Researcher: The target is a carrier domain-containing protein from Actinomycetota.

Target sequence: MTDQDKTLAVITQFLTRADKSTDDVSPTTGLYGDGLELDSLEAAELSAMLEDEFGNDPFSSGDELPQTVGDILAFYEVAAPA

Starting minibinder: SPEILRERRKGERRTVLLRDERGATHFLFYLNPRNFVEIIDDKSRRPPYSVRVFPGGVPRELEYFSSPADVIMAVISKRRRVREELEQ

Predicted structure:
Amino acid sequence: MTDQDKTLAVITQFLTRADKSTDDVSPTTGLYGDGLELDSLEAAELSAMLEDEFGNDPFSSGDELPQTVGDILAFYEVAAPA
Amino acid sequence: SPEILRERRKGERRTVLLRDERGATHFLFYLNPRNFVEIIDDKSRRPPYSVRVFPGGVPRELEYFSSPADVIMAVISKRRRVREELEQ
């Protein structure tokens, strides 16, 4: 199972638990507004789930908040050793 | 009494999403039973968002936010700070 597959599985699990559609999840899907429509509490919940699974999360990186599903995927791909 | 909408537990970590009797939504993020962050979204208030931390079960002063992005940033920052204090 690839790192992208594992990350997508966590996002999908979150969406299912929050009673949100999983049909339109792609790297360009926005996390807020028109995309997944996460509010602040839902974003905090997703952040907690990602941290529980991977030990870190893109929301707490200290740079910028992720804006799309692709931003989350890219965060974990960069963690691969150089 | 409050209604728990979702709850998730992994070891000592716990998240709780609940709705209180006034209809406000609370998200509680526990690093352990005594160290947690609380976010409140109360749409009847202006500003609607408030955040506080409970280091060792003792609540700190509430901080208030109007923007969802500012709330997310504040929550994440406070969660990191509580974790760093525990991991000294």
């Amino acid at each position: 199972m690839t790192d992208q597959d594992k990350t997508l599985a966590v996002i999908t699990q979150f969406l299912t638990r929050a009673d949100k559609s999983t049909d339109d999840v792609s790297p360009t899907t926005g996390l807020y507004g028109d995309g997944l429509e996460l509010d602040s509490l839902e974003a905090a919940e997703l952040s907690a789930m990602l941290e529980d699974e991977f030990g870190n999360d893109p929301f707490s990186s200290g740079d910028e908040l992720p804006q799309t599903v692709g931003d989350i995927l890219a965060f974990y791909e960069v963690a691969a050793p150089a | 009494s409050p209604e728990i909408l979702r709850e998730r537990r992994k070891g000592e970590r716990r998240t709780v999403l609940l709705r209180d009797e006034r209809g406000a939504t609370h998200f509680l993020f526990y690093l352990n039973p005594r160290n947690f962050v609380e976010i409140i979204d109360d749409k009847s208030r202006r500003p609607p968002y408030s955040v506080r931390v409970f280091p060792g079960g003792v609540p700190r002063e509430l901080e208030y936010f109007s923007s969802p992005a500012d709330v997310i940033m504040a929550v994440i920052s406070k969660r990191r700070r509580v974790r760093e204090e525990l991991e000294q």

Modeller: Every structure and binding effect discussed here is a computational prediction, not a measurement.

Researcher: The first round edits the binder's first strand with Glu7→Asp and Lys10→Arg. Glu7's backbone hydrogen-bonds to target Arg17, while Lys10 rests against target Asp52 and bonds to its backbone. Is the variant predicted to bind less or more avidly than the start?

Modeller: Far less avidly, so the start remains the incumbent. No reliable bound structure emerges to explain why, though both edits preserve charge.

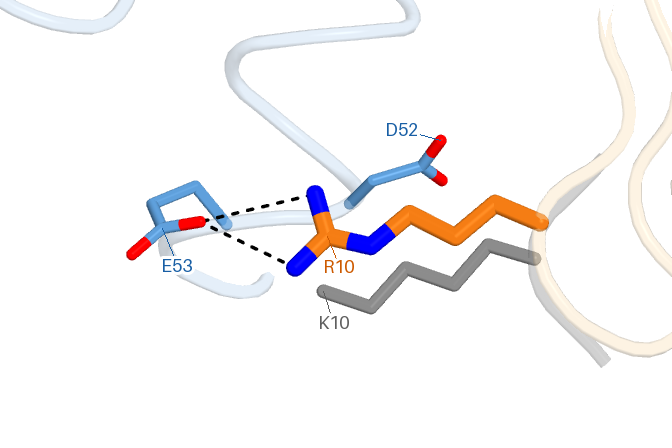
Lys10→Arg beside target Asp52 and Glu53, with the old side chain gray, the new one orange and target residues blue. The close-ups each come from a single predicted structure, whose polar contacts are dashed; the text follows the consensus of the predictions, so the two can differ.

Researcher: Next are Arg6→Met and Asp41→Asn. Binder Arg6 touches target Ala18 and forms a salt bridge with Glu45; binder Asp41, on strand four, touches target Leu41. True or false: predicted binding weakens.

Modeller: True, greatly, and the complex cannot be modelled with confidence. Methionine cannot form that salt bridge, a plausible cost, but either edit could be responsible.

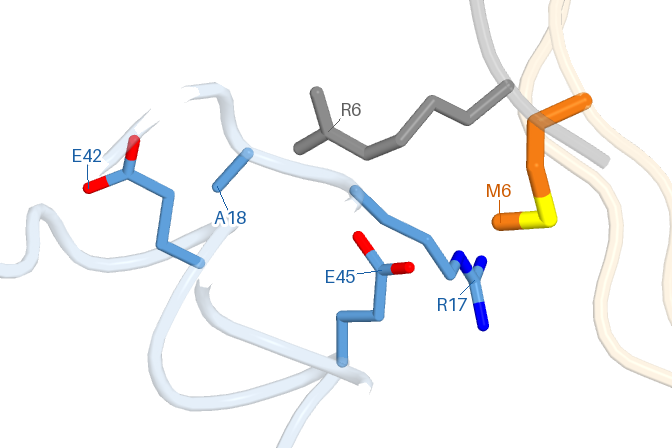
Arg6→Met near target Arg17, Ala18 and Glu45.

Researcher: On the binder's helix, Ile76 meets target Phe59 and Ser60, and Arg83 pairs with target Glu51. Could Ile76→Val with Arg83→Leu weaken the interaction?

Modeller: Unlikely; it is predicted to stay similar, and the incumbent stays. Valine keeps both contacts, while leucine only grazes target Glu51. That salt bridge seems dispensable here.

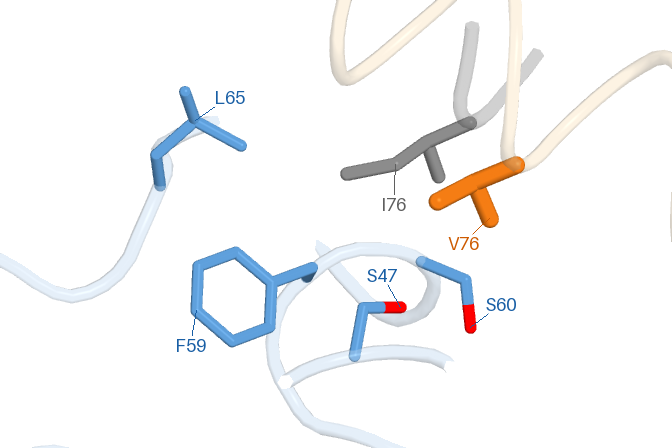
Ile76→Val near target Phe59, Ser60 and Leu65.

Researcher: Lys10→Leu changes the lysine against target Asp52, and Phe29→Met replaces a third-strand ring touching target Ala48. Is expected binding up, down or flat?

Modeller: Sharply down. No dependable placement on the target emerges, so contacts cannot tell us whether the lost charge or the lost ring matters more.

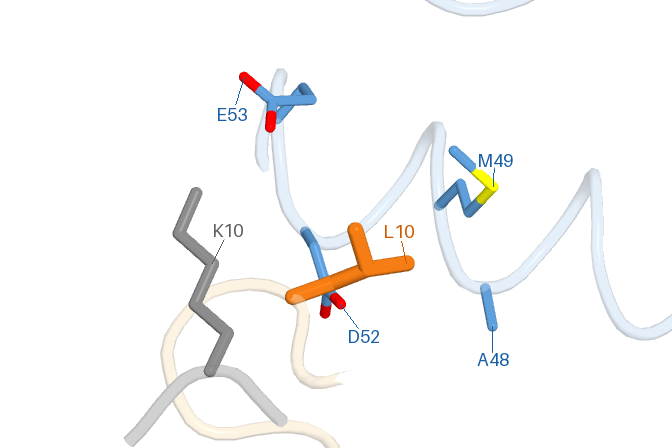
Lys10→Leu, overlaid on the incumbent's pose, near target Asp52 and Glu53.

Researcher: Phe27, on strand three, touches target Leu41, Ala44 and Glu45, and Ile76 touches target Phe59 and Ser60. With Phe27→Leu and Ile76→Ala, is modelled binding less or more avid?

Modeller: Far more avid, making this the incumbent. Leu27 keeps target Leu41 and Glu45, and Ala76 keeps target Ser60. Binder Phe29 now also reaches target Ala44 and Glu45, although some contacts with target Ser40 disappear. Less bulk may let the sheet settle differently against the target's helix, but neither edit can be credited alone.

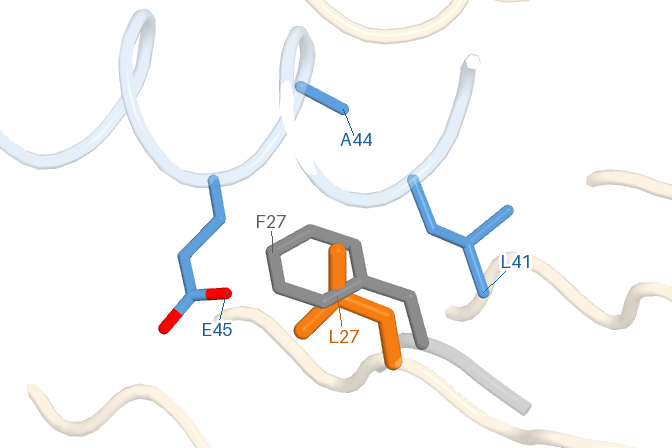
Phe27→Leu beside target Leu41, Ala44 and Glu45.

Researcher: Arg13→Asn changes a second-strand residue salt-bridged to target Asp52, and Leu27→Phe restores the ring beside target Leu41 and Glu45. True or false: the binder is predicted to be weaker.

Modeller: True, much weaker. Asn13 offers target Asp52 only a hydrogen bond. Phe27 regains target Ala44, while Phe29 loses target Ala44 and Glu45. The two rings may compete for room, and the missing charge may add to the cost.

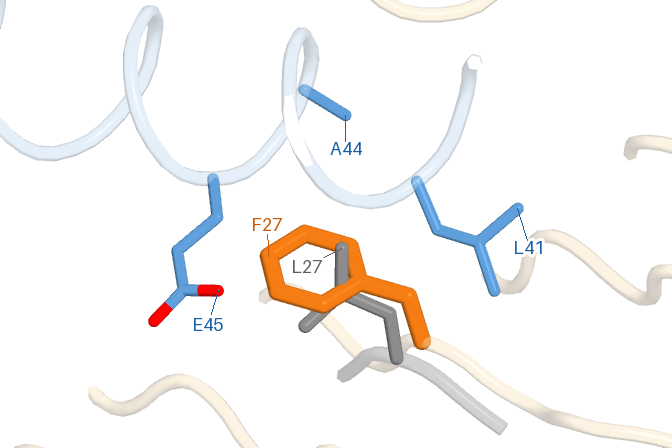
Leu27→Phe beside target Leu41, Ala44 and Glu45.

Researcher: In the incumbent, Arg8 lies against target Arg17 and Met49 and pairs with Asp52; Lys10 touches target Asp52 and pairs with Glu53. Could Arg8→Met with Lys10→Gln weaken the interaction?

Modeller: Yes, the predicted loss is large, with no trustworthy bound arrangement. Removing two positive charges opposite an acidic patch is a likely reason.

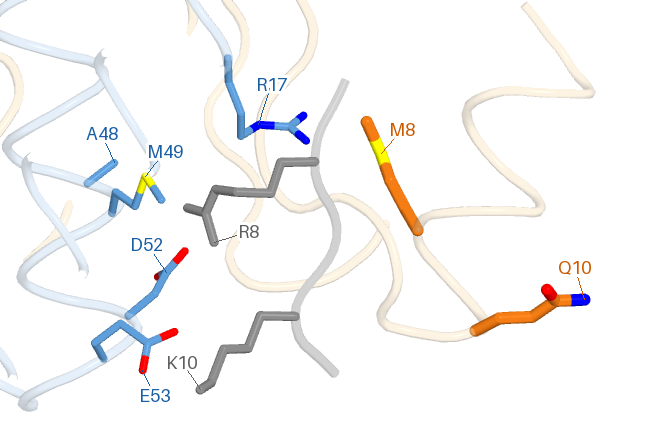
Arg8→Met and Lys10→Gln, overlaid on the incumbent's pose, near target Met49, Asp52 and Glu53.

Researcher: Leu27→Val shortens the side chain on target Leu41 and Glu45, and Ser77→Arg replaces a helix residue that just brushes target Ser60. Up, down or flat?

Modeller: Up in the prediction, and both edits are carried forward. Val27 keeps the same partners. Arg77 lies against target Ser60 and hydrogen-bonds to the backbone of Gly62, and binder Arg80 also settles against that serine. Arginine's reach into the target's loop may explain the gain, though it is not tested alone.

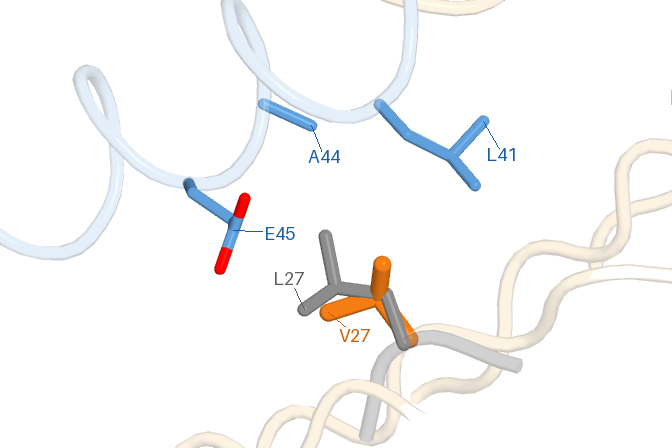
Leu27→Val beside target Leu41, Ala44 and Glu45.

Researcher: Now Phe29→Met and Pro55→Arg. Phe29 covers target Ala44, Glu45 and Ala48; Pro55, on strand five, has no lasting target contact. Less or more avid than the incumbent?

Modeller: Less avid, as modelled. Met29 keeps the two alanines but loses target Glu45, and Arg55 finds no stable partner. A broad ring probably covers this alanine-lined surface better, although replacing proline could also affect the binder's fold.

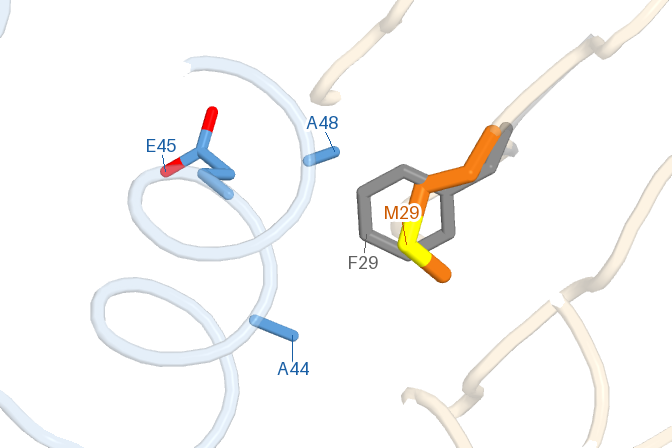
Phe29→Met beside target Ala44, Glu45 and Ala48.

Researcher: Arg6 touches target Ala18 and pairs with Glu45, while Arg13 pairs with target Asp52. True or false: Arg6→His with Arg13→Leu weakens computed binding.

Modeller: True, by a wide margin. His6 touches target Arg17 and Leu13 touches target Asp52, but both salt bridges vanish, as does binder Glu7's backbone bond. Contact alone seems a poor substitute for charge pairing here.

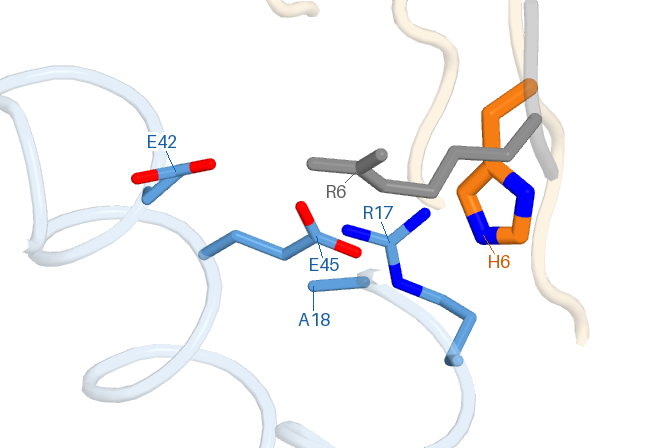
Arg6→His near target Arg17, Ala18 and Glu45.

Researcher: Arg8→Tyr replaces the arginine spanning target Arg17, Met49 and Asp52, and Ala69→Glu changes a helix residue that scarcely reaches target Leu65. Could they weaken the interaction?

Modeller: Yes, that is the prediction. Tyr8 still lies against target Arg17 and Met49, and Glu69 now meets target Leu65, but the bridge from position 8 to target Asp52 is gone. That loss, or extra negative charge facing an acidic target, may outweigh the added packing.

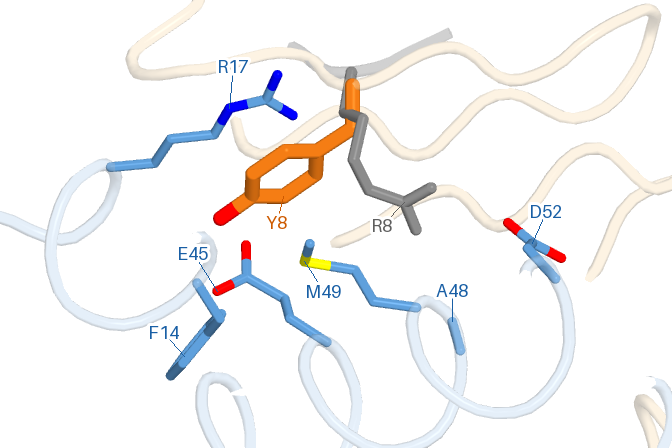
Arg8→Tyr near target Arg17, Met49 and Asp52.

Researcher: Leu17, on the binder's second strand, skims target Leu41 and Glu45, and Met73, on its helix, rests on target Leu65. Up, down or flat for Leu17→His with Met73→Tyr?

Modeller: Predicted binding goes far down. His17 hydrogen-bonds to target Glu45. Tyr73 keeps target Leu65 and bonds to the backbone of Gly62, while binder Arg77 loses its hold on target Ser60 and Gly62. Tyrosine may displace the arginine, or polar histidine may fit poorly where leucine sat.

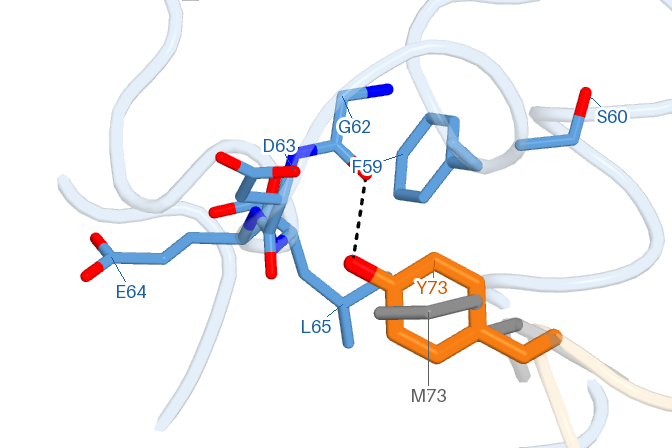
Met73→Tyr near target Ser60, Gly62 and Leu65.

Researcher: Next come Val27→Leu, Ile39→Val and Arg52→Leu. Val27 touches target Leu41 and Glu45, Ile39 on strand four touches that same leucine, and binder Arg52 on strand five has no regular target partner. Less or more avid?

Modeller: About equally avid in the prediction, so the incumbent stays. Leu27 and Val39 keep the same partners and Leu52 gains none, which fits the lack of change.

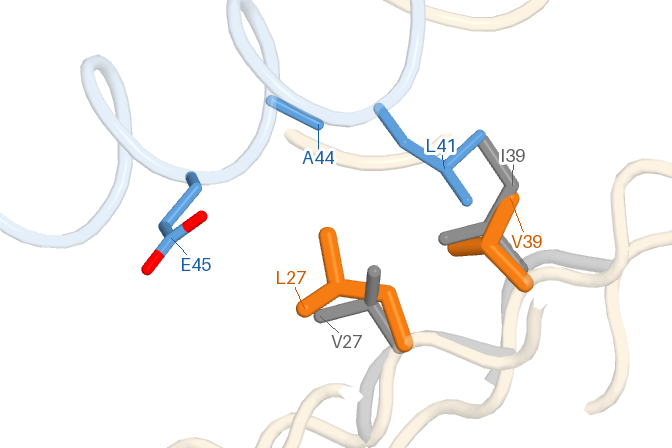
Val27→Leu and Ile39→Val near target Leu41, Ala44 and Glu45.

Researcher: Take Val27→Leu and Ile39→Val again, both at target Leu41, now with Val75→Ala, where the helix valine grazes target Ala44. True or false: expected binding weakens.

Modeller: False, it is expected to strengthen, and all three edits enter the incumbent. Leu27 adds target Ala44, Val39 keeps target Leu41, and Ala75 still hardly touches. Binder Arg79 trades its links to target Ser47 and Asp57 for a salt bridge with Asp52, and binder Arg83 bonds to the backbone of target Gly55. Comparison with the previous round points to Ala75, perhaps letting the helix shift, although this variant also retains binder Arg52.

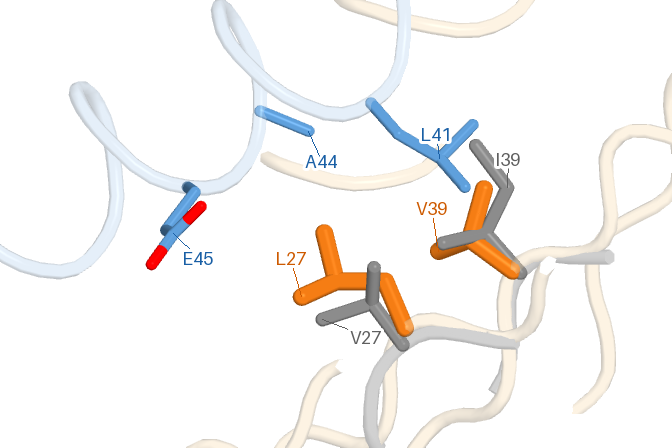
Val27→Leu and Ile39→Val beside target Leu41, Ala44 and Glu45.

Researcher: Lys10 now bonds to the backbone of target Asp52 and pairs with Glu53; Leu62, in a binder loop, makes no consistent target contact. Could Lys10→Leu with Leu62→Val weaken the interaction?

Modeller: Unlikely; computed binding stays similar, and neither edit is kept. Leu10 rests against target Asp52, and Val62 remains unengaged. Lysine's charge seems optional here, which hints that Phe29→Met contributes to the loss when paired with Lys10→Leu, though that pairing is in a different background.

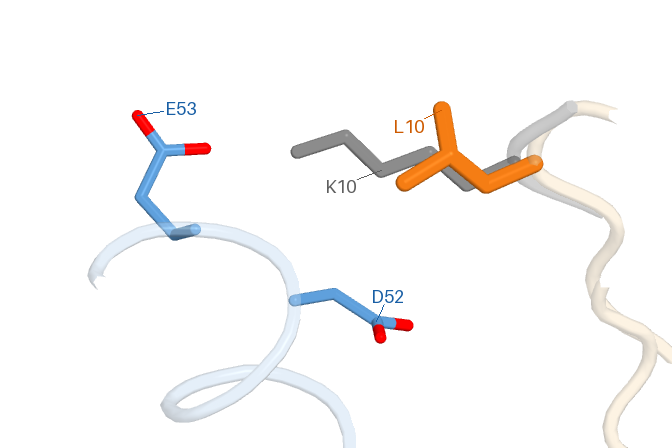
Lys10→Leu beside target Asp52 and Glu53.

Researcher: Consider Arg8→Lys, Lys10→Arg and Arg77→Ala. Arg8 meets target Arg17, Met49 and Asp52, Lys10 meets target Asp52 and Glu53, and Arg77 holds target Ser60 and Gly62. Up, down or flat?

Modeller: Down, by the prediction. Lys8 keeps only target Arg17, Arg10 keeps only the bridge to target Glu53, and Ala77 barely reaches target Ser60. Arginine's length and hydrogen-bonding head may matter at 8 and 77, but the three effects cannot be separated.

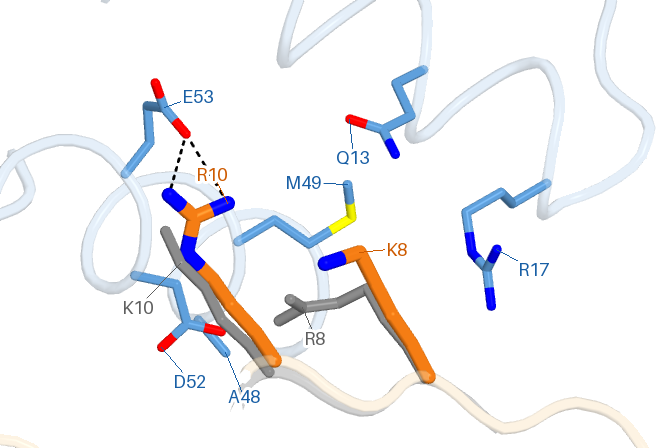
Arg8→Lys and Lys10→Arg near target Arg17, Asp52 and Glu53.

Researcher: Which design is best overall?

Modeller: The one from round fourteen, predicted to bind far better than the start. It carries Phe27→Leu, Ile39→Val, Val75→Ala, Ile76→Ala and Ser77→Arg.

Final sequence: SPEILRERRKGERRTVLLRDERGATHLLFYLNPRNFVEVIDDKSRRPPYSVRVFPGGVPRELEYFSSPADVIMAAARKRRRVREELEQ

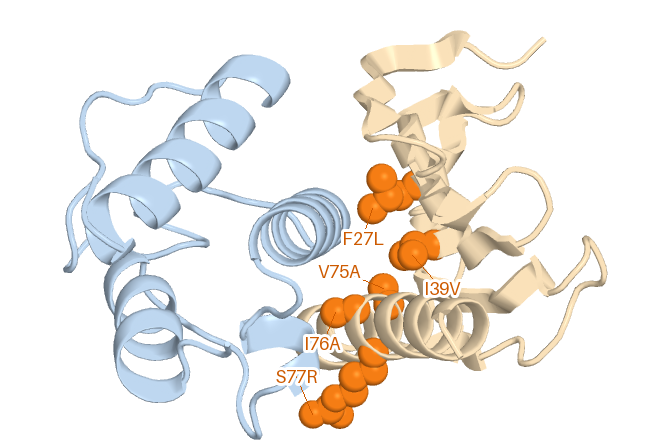
The whole final complex, with the target pale blue, the binder pale orange and side chains that differ from the start as orange spheres.

Researcher: What does this target want from a binder?

Modeller: The predictions favor arginines at binder positions 6, 8 and 13, facing target Glu45 and Asp52, while position 10 can tolerate leucine. Over target Leu41, Ala44 and Ala48, they favor phenylalanine at 29 beside modest aliphatic side chains at 27 and 39. On the binder's helix, they favor alanines at 75 and 76, Ile72 and Met73 against target Leu65, and Arg77 reaching the backbone of target Gly62, with Arg79 facing target Glu51 and Asp52.

They disfavor replacing those three strand arginines, crowding Phe29 with a ring at 27, and combining histidine at 17 with tyrosine at 73. Since the edits all come in groups, each single-position preference is an inference.